The target is triosephosphate isomerase from Mycoplasma.

Target sequence: MASGKRIIGNLKMNFMRHELNYYFLELKKKFQNETPEHSLGLAVPYIYLEKTAEQLESAIQLLAQDVHHLEKGAYTSSISAPQLSSINVRSTLIGHSECRALGQTAEIISEKVRIAILNGFNVVYCCGKSPLTEIKKELFFINSANLDKLSIAFEPLSAIGSGSAMPPELVEKQLEEIKSLVMEMWGEPGRKVPLLYGGSVSKTNYKSFLALSTCDGILVGSASLNIDSLWEMAMNR

Starting nanobody, numbered sequentially along the chain: QVQLQESGGGLVQAGGSLRLSCAASGSIADFFSVGWYRQAPGKQREFVAISSIRNTKYAGSVKGRFTISRDNAKNTVYLQMNSLEPEDTAVYYCNVNTNWFLYWGQGTQVTVSA

This is the structural model for those sequences.
């Protein structure tokens, strides 16, 4: 049976190279001394992914923070799924509110999910403004045979970067609605899609979210920048 | 839900070999990582070996003597243990990370006599 739930630290646009090197060295020390209760992943800026794939503790999942909706071509500044695969990165966030705020449309996000899944990626799909509408509009095309590559992170806009997480009872209600929707869309395979909560999650409140039967994990932003905070959550302390 | 069952433990004399097996109820080809940990009486569980999609690594104390492997057709993870020493005596646990969750087996006892 599962011994724990999912913790994903989203580093966002943080760390200079030397700071990230130190961060990973300290994480490696933590793993030498203890084994975390929860599974741990990190979403890391593009420029650090290749070195991170070589250096990061083997037990930690490495994710990109985004991926382009096409596999190659005249898309200066963009990074594709095949490029990420070539450096052994096969997981990514897609549809984070910060990406949407920069102009990513539902159509673009839908195509990003499609291309990532076609390339064998595990996708952490983010929604939050109107999660049921977003899920229907952006994920309708997914074949139930590929749902093992999908998880859904609910990050309400009011909670992202605010210091104020959504009350757990409201999170539970929203996650139950999402679970009902994915079961309607895909039947029993939809029931297995992991659901995560994000938005102002910290070492002081994470247990309240992980205690919810409908919450399979958390997506942690600013609190993940502190190694001890991230580790405390992974250890379930 | 993934279920894991270890087997292959037992009593062996120093210098001997054992192969541990860990049968999984899901397709191990799809897992992010598979690993082996051990716990001696009165000690904390310690890392032995991990095979992830990025690399394979071993604890320094077992490097060169132990080999982790998979048989995807049988959904089984193995730990080949050679040149066993009394210090290798412990309960050995397999674990898997399915990209979403971490699962542990119930453990199998390995006892190495002098």
């Amino acid at each position: 049976m599962a011994s724990g739930k999912r913790i994903i630290g989203n580093l966002k646009m943080n760390f200079m190279r030397h700071e990230l090197n130190y961060y990973f060295l300290e994480l490696k020390k933590k793993f030498q001394n203890e084994t975390p209760e929860h599974s741990l992943g990190l979403a890391v800026p593009y420029i650090y992914l290749e070195k991170t794939a070589e250096q990061l503790e083997s037990a930690i999942q490495l994710l990109a923070q985004d991926v382009h909706h096409l596999e190659k071509g005249a898309y200066t500044s963009s990074i594709s799924a095949p490029q990420l695969s070539s450096i052994n990165v096969r997981s990514t966030l897609i549809g984070h509110s910060e990406c949407r705020a920069l102009g990513q449309t539902a159509e673009i996000i839908s195509e990003k999910v499609r291309i990532a899944i076609l390339n064998g990626f595990n996708v952490v799909y983010c929604c939050g403004k109107s999660p049921l509408t977003e899920i229907k509009k952006e994920l309708f095309f997914i074949n139930s045979a590929n749902l093992d590559k999908l998880s859904i992170a609910f990050e309400p806009l009011s909670a992202i970067g605010s210091g104020s997480a959504m009350p757990p009872e409201l999170v539970e209600k929203q996650l139950e609605e999402i679970k009902s929707l994915v079961m309607e869309m895909w039947g029993e395979p939809g029931r297995k899609v992991p659901l995560l909560y994000g938005g102002s999650v910290s070492k002081t409140n994470y247990k309240s979210f992980l205690a919810l039967s409908t919450c399979d994990g958390i997506l942690v932003g600013s609190a993940s920048l502190n190694i001890d905070s991230l580790w405390e959550m992974a250890m379930n302390r | 839900q993934v279920q894991l069952q270890e087997s292959g433990g037992g009593l062996v004399q120093a210098g001997g070999s054992l192969r541990l097996s860990c049968a999984a109820s899901g397709s191990i080809a799809d897992f992010f990582s598979v690993g082996w940990y051990r716990q001696a009486p009165g000690k904390q569980r310690e890392f032995v070996a991990i095979s992830s999609i990025r690399n394979t690594k071993y604890a320094g104390s077992v490097k060169g003597r132990f080999t982790i492997s998979r048989d995807n057709a049988k959904n089984t993870v193995y730990l080949q243990m050679n040149s066993l020493e009394p210090e290798d005596t412990a309960v050995y646990y397999c674990n898997v990370n399915t990209n979403w969750f971490l699962y542990w087996g119930q453990g199998t006892q390995v006892t190495v006599s002098a």

All structures and binding outcomes here are computed predictions, not measurements.

## Step 1: S52T+N99Q+Y103V

S52T+N99Q+Y103V is predicted to be strongly deleterious. In the starting binder, Ser52 grazes target Ser58, Asn99 hydrogen-bonds to target Arg6 and Gln61, and Tyr103 rests on the target's N-terminus. A longer amide and a smaller side chain could disturb the latter two sites, but the mutant has no reliable placement, so the cause is unresolved.

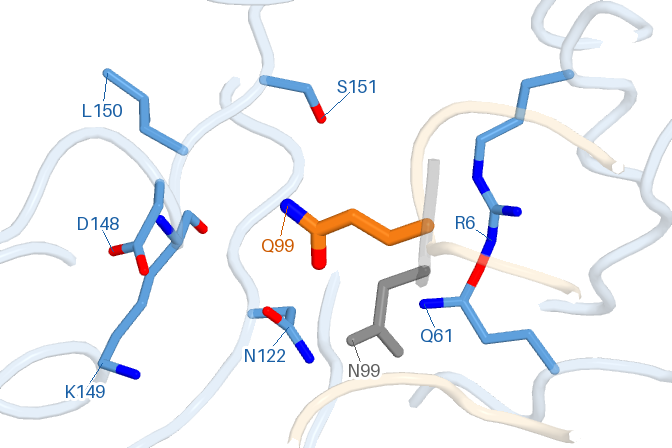
N99Q near target Arg6, Gln61 and Asn122, with the old side chain gray, the new one orange and target residues blue. Dashes in these pictures mark polar contacts in a single prediction; the text follows the consensus of the predictions, so the two can differ.

## Step 2: D30K+W100Y+Y103M

With D30K+W100Y+Y103M, the modelled interface deteriorates. Lys30 removes a like-charge pairing with target Asp148, and Met103 contacts target Ser3 instead of Met1 and Ala2. Trp100 lies against target Asn122, Val124, Lys149 to Ser151 and Pro194, whereas the smaller tyrosine reaches only Lys192 and Pro194. That lost packing may outweigh any electrostatic relief, though the mutations are not separated.

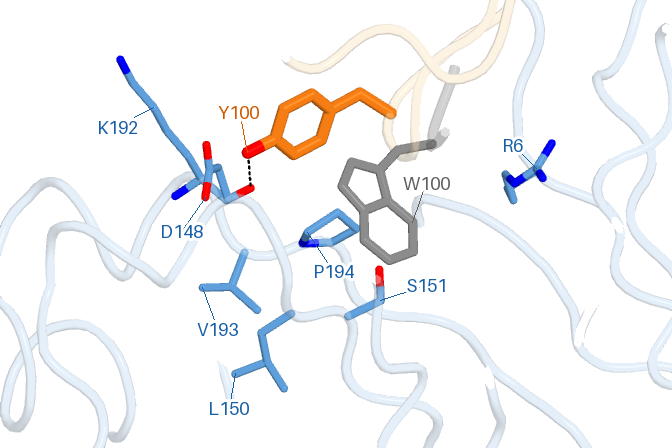
W100Y beside target Asp148, Lys192 and Pro194.

## Step 3: L102K

L102K is predicted to be deleterious. Leu102, in CDR3, holds target Ser3 through main-chain hydrogen bonds, which lysine could in principle also make. The mutant cannot be docked with confidence, and the contacts leave the loss unexplained.

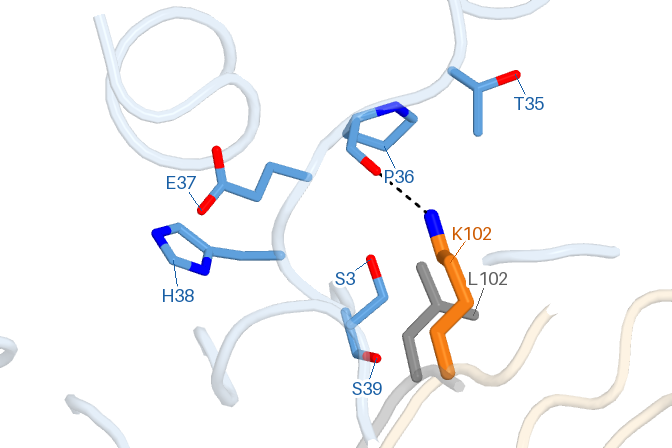
L102K near target Ser3 and Pro36 to Ser39.

## Step 4: F101I

F101I makes the modelled interface deteriorate sharply. The binder's Phe101 lies against target Pro194 and Asp216. Isoleucine, shorter and branched close to the backbone, may be unable to reproduce that fit, although no dependable pose emerges to confirm this.

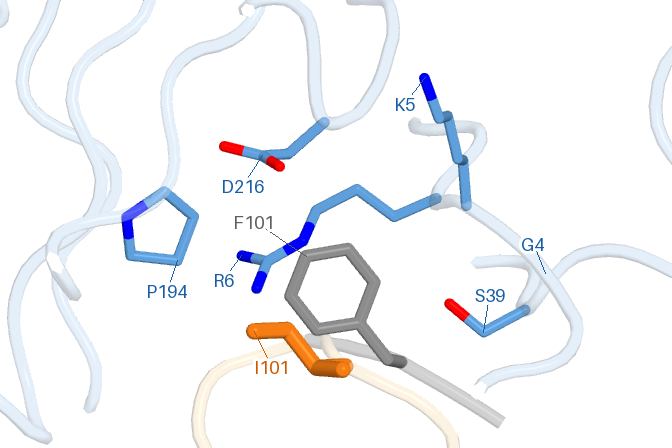
F101I with target Lys5, Pro194 and Asp216.

## Step 5: K57Y+F101K

The pair K57Y+F101K is predicted to be highly deleterious. Tyr57 would remove the binder's like-charge approach to target Lys28, while Lys101 would put a flexible, charged chain where a ring meets target Pro194. The resulting complex is too uncertain to tell which matters.

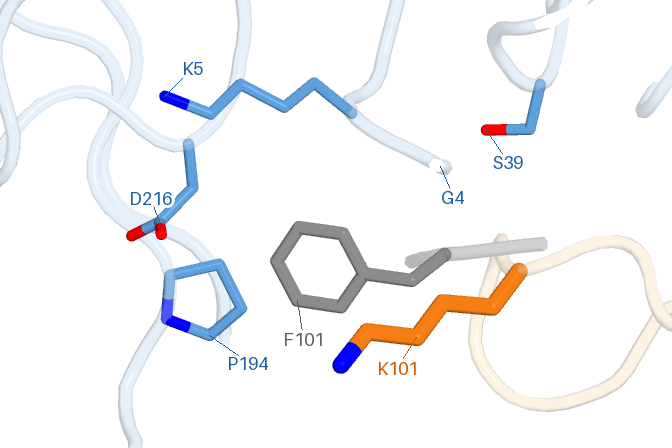
F101K near target Lys5, Pro194 and Asp216.

## Step 6: I50T+N55Q+F101Y

The modelled interface deteriorates with I50T+N55Q+F101Y. Thr50 offers less nonpolar surface than Ile50 to target Ser58 and Ala59, Gln55 lengthens a hydrogen-bonding partner of Ser58, and Tyr101 adds a hydroxyl to the ring near Pro194. No trustworthy pose results, so none can be singled out.

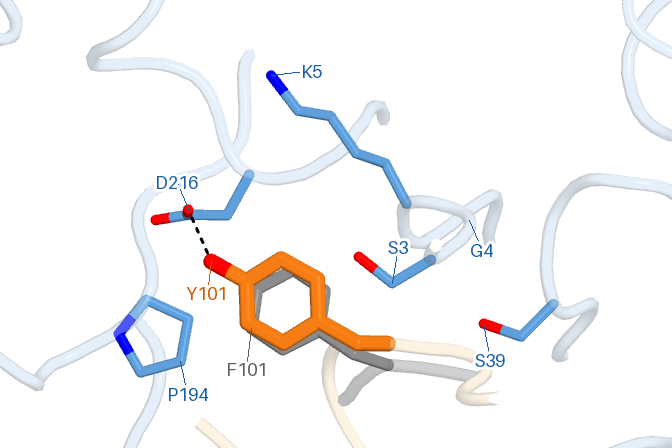
F101Y among target Gly4, Lys5, Pro194 and Asp216.

## Step 7: N99Y+L102M

N99Y+L102M is predicted to be beneficial. Tyr99 keeps the main-chain bond to target Arg6 and the packing on Asn122. Met102 keeps the backbone pairing with target Ser3 and adds contact with Glu37. Elsewhere, binder Ile53 meets target Arg90 and binder Asn97 bonds to Gln61. The gain may come from this broader footprint, and both mutations enter the best design so far.

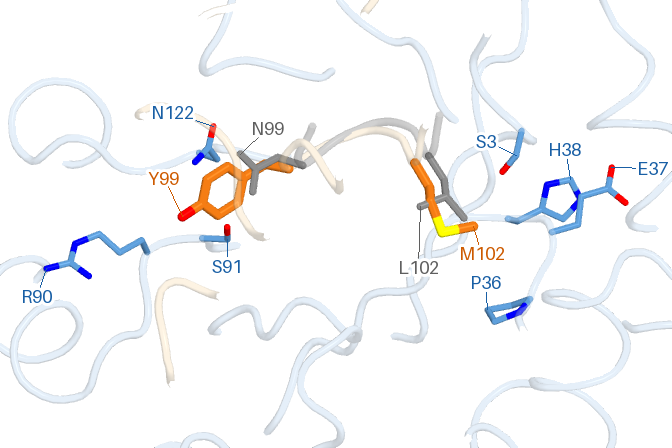
L102M and N99Y with target Ser3, Glu37 and Asn122.

## Step 8: N55D+F101G+M102K

With N55D+F101G+M102K, the modelled interface improves greatly. Asp55 preserves the hydrogen bond to target Ser58. Gly101 gives up the ring's packing on target Lys5, Pro194 and Asp216, and the binder shifts. Lys102 pairs its backbone with target Gly4 instead of Ser3, lies against His38 and Ser39, and bonds to the Pro36 backbone. Binder Asp30 gains a salt bridge to target Lys149.

Glycine plausibly gives CDR3 the room and flexibility to settle differently, which could explain why lysine is accommodated here but not in step 3. No mutation is isolated, however, and all three are carried forward.

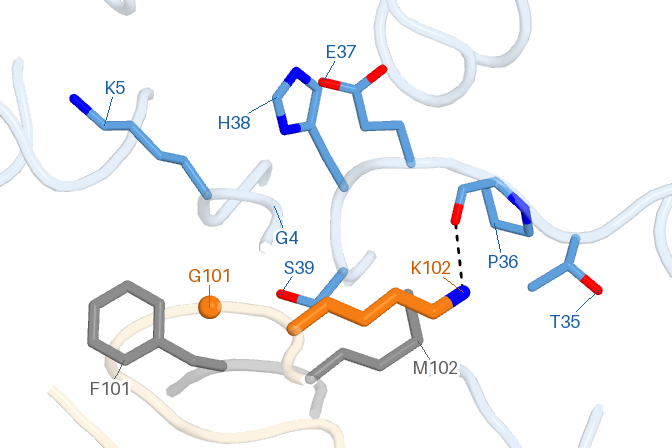
M102K and F101G beside target Gly4 and Pro36 to Ser39.

## Step 9: G101V

G101V is predicted to be strongly deleterious. Gly101 skims target Gly4 to Arg6 and Ser39, whereas valine contacts Ala2 in a displaced pose. Binder Lys57 gains a salt bridge to target Glu57, but binder Asp30 loses Lys149 and Ile53 loses Arg90. The arrangement from step 8 apparently cannot accept a branched side chain here.

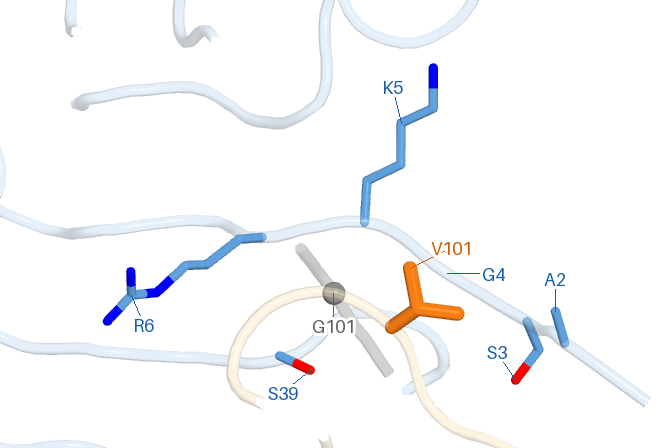
G101V against target Ala2 to Arg6 and Ser39.

## Step 10: F32Y+G101I

After F32Y+G101I, the modelled interface deteriorates markedly. Tyr32 adds a hydroxyl to the CDR1 ring that packs against target Gln61, and Ile101 adds bulk where glycine passes close to the target. No convincing pose is found. The valine result makes isoleucine the likelier cause, leaving tyrosine's effect unknown.

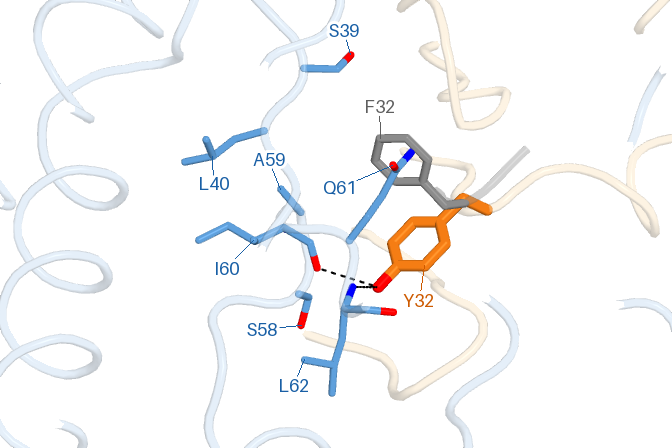
F32Y near target Ala59, Ile60 and Gln61.

## Step 11: F32I+N97F

F32I+N97F is predicted to be very deleterious. Ile32 still touches target Gln61, and Phe97 extends the asparagine's contact with target Ser39 to Pro36 and Ala59. However, binder Lys102 loses His38, Arg45 loses Met1, and the Asp30 salt bridge breaks. The altered packing may unseat the surrounding contacts.

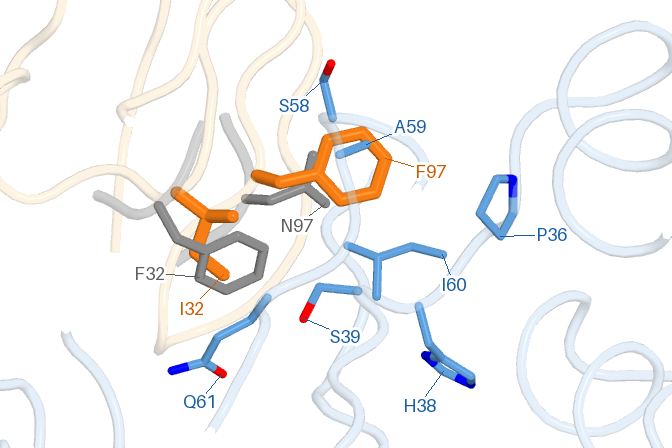
N97F and F32I with target Pro36, Ser39, Ala59 and Gln61.

## Step 12: S27I+S33F+K57L

The modelled interface deteriorates substantially with S27I+S33F+K57L. Binder Ser27 lightly touches target Asp148 and Lys57 sits near target Lys28, but neither replacement makes a stable contact. Phe33 presses on target Ser58 and Ala59, which serine only brushes, while binder Ile50 loses both and Asp30 loses its salt bridge. The ring may simply crowd out an existing partner.

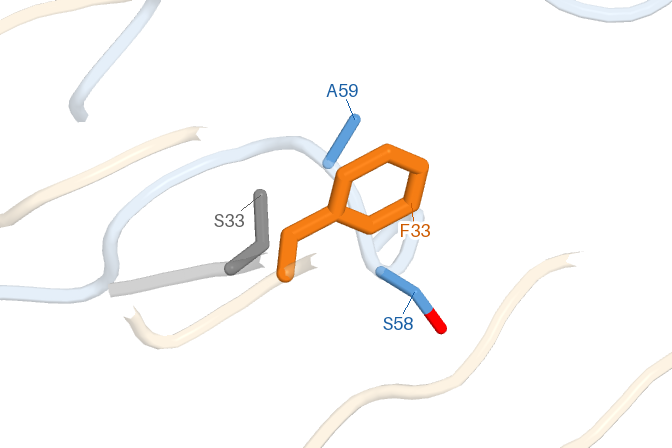
S33F beside target Ser58 and Ala59.

## Step 13: K102L

K102L is predicted to be deleterious. Leucine retains the backbone pairing with target Gly4 and similar packing, adding Glu37, but it lacks the amine to donate a hydrogen bond to the Pro36 backbone. The binder's Asp30 salt bridge also disappears. This reverses the preference of step 3, suggesting that lysine helps only once CDR3 is reseated.

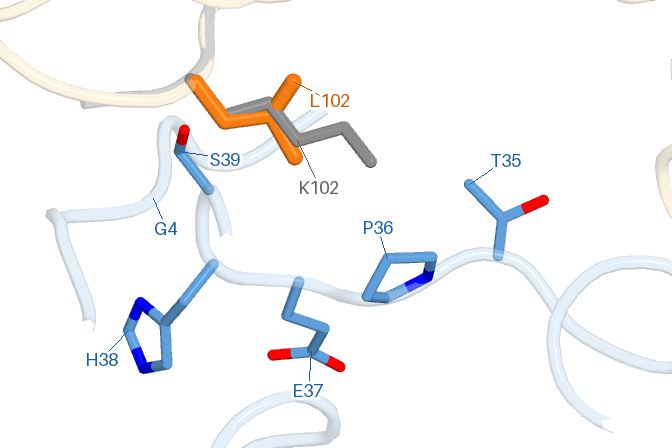
K102L with target Gly4 and Pro36 to Ser39.

## Step 14: Y99N

With Y99N, the modelled interface improves. In the current pose, Tyr99 hydrogen-bonds to target Gln61, Ser91 and Asn122. Asparagine keeps the Asn122 bond and the main-chain link to Arg6, and adds bonds to Arg6 and the Asp148 backbone. Binder Asp30 now reaches Asn122, and Phe32 reaches Arg6. The compact amide seems to suit this polar site in the shifted pose, and this return to the starting residue joins the best design so far.

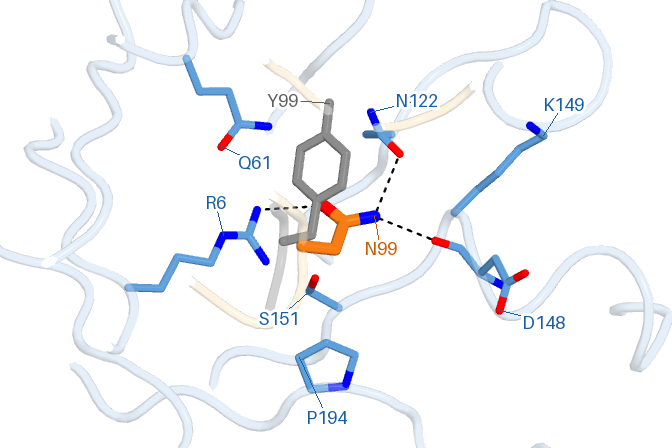
Y99N among target Arg6, Gln61, Asn122 and Asp148.

## Step 15: I53S

I53S is predicted to be neutral. Binder Ile53 packs against target Asn88 and Arg90, which serine scarcely reaches. That packing appears to contribute little, and isoleucine stays.

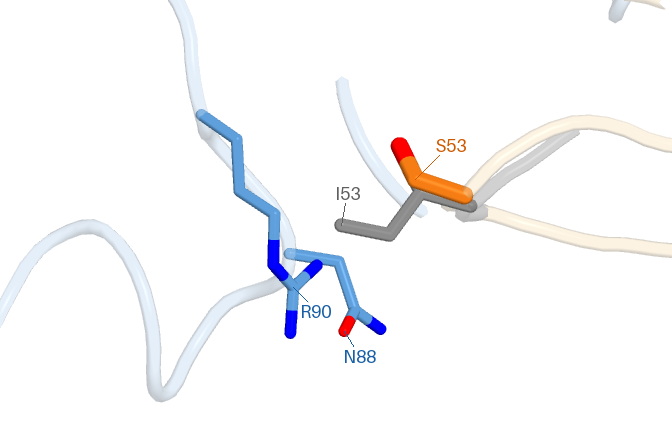
I53S near target Asn88 and Arg90.

## What the target wants

The best design overall comes from step 14. It differs from the start by N55D+F101G+L102K and is predicted to bind far better.

Final sequence: QVQLQESGGGLVQAGGSLRLSCAASGSIADFFSVGWYRQAPGKQREFVAISSIRDTKYAGSVKGRFTISRDNAKNTVYLQMNSLEPEDTAVYYCNVNTNWGKYWGQGTQVTVSA

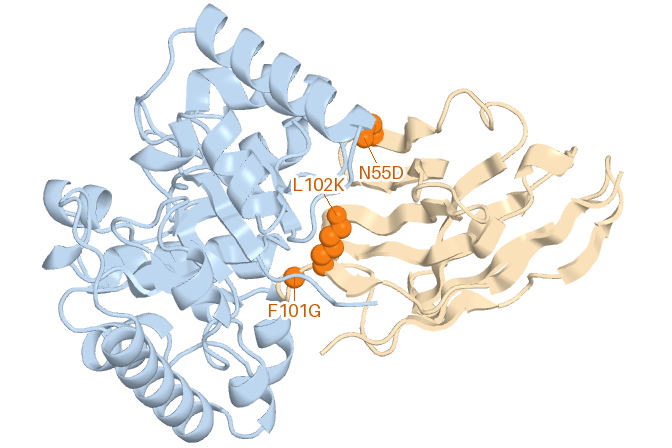
The whole final complex, with the target pale blue, the binder pale orange and side chains that differ from the start as orange spheres.

The predictions favor a CDR3 that fits closely against the target's N-terminal segment and nearby loops. They prefer asparagine at binder position 99 for bonding to target Arg6, Asn122 and Asp148, glycine at 101 for room, and lysine at 102 to reach the Pro36 backbone. These preferences depend on one another, since Lys102 is unfavorable in the starting loop. Trp100, beside target Pro194, seems worth keeping, though it is never changed alone.

In CDR1, the favored design has an acid at position 30 facing target Lys149 and a phenylalanine at 32 against Arg6 and Gln61. In CDR2, Ile50 and Asp55 meet target Ser58, and the untested Arg54 bonds to the backbone from Ala53 to Ile60. Position 53 tolerates a smaller, polar residue.

The predictions argue against branched side chains at 101 and, less directly, against bulky rings at 33 or 97. New local packing tends to be a poor trade when it displaces established contacts, and loss of the salt bridge between binder Asp30 and target Lys149 is a recurring warning sign.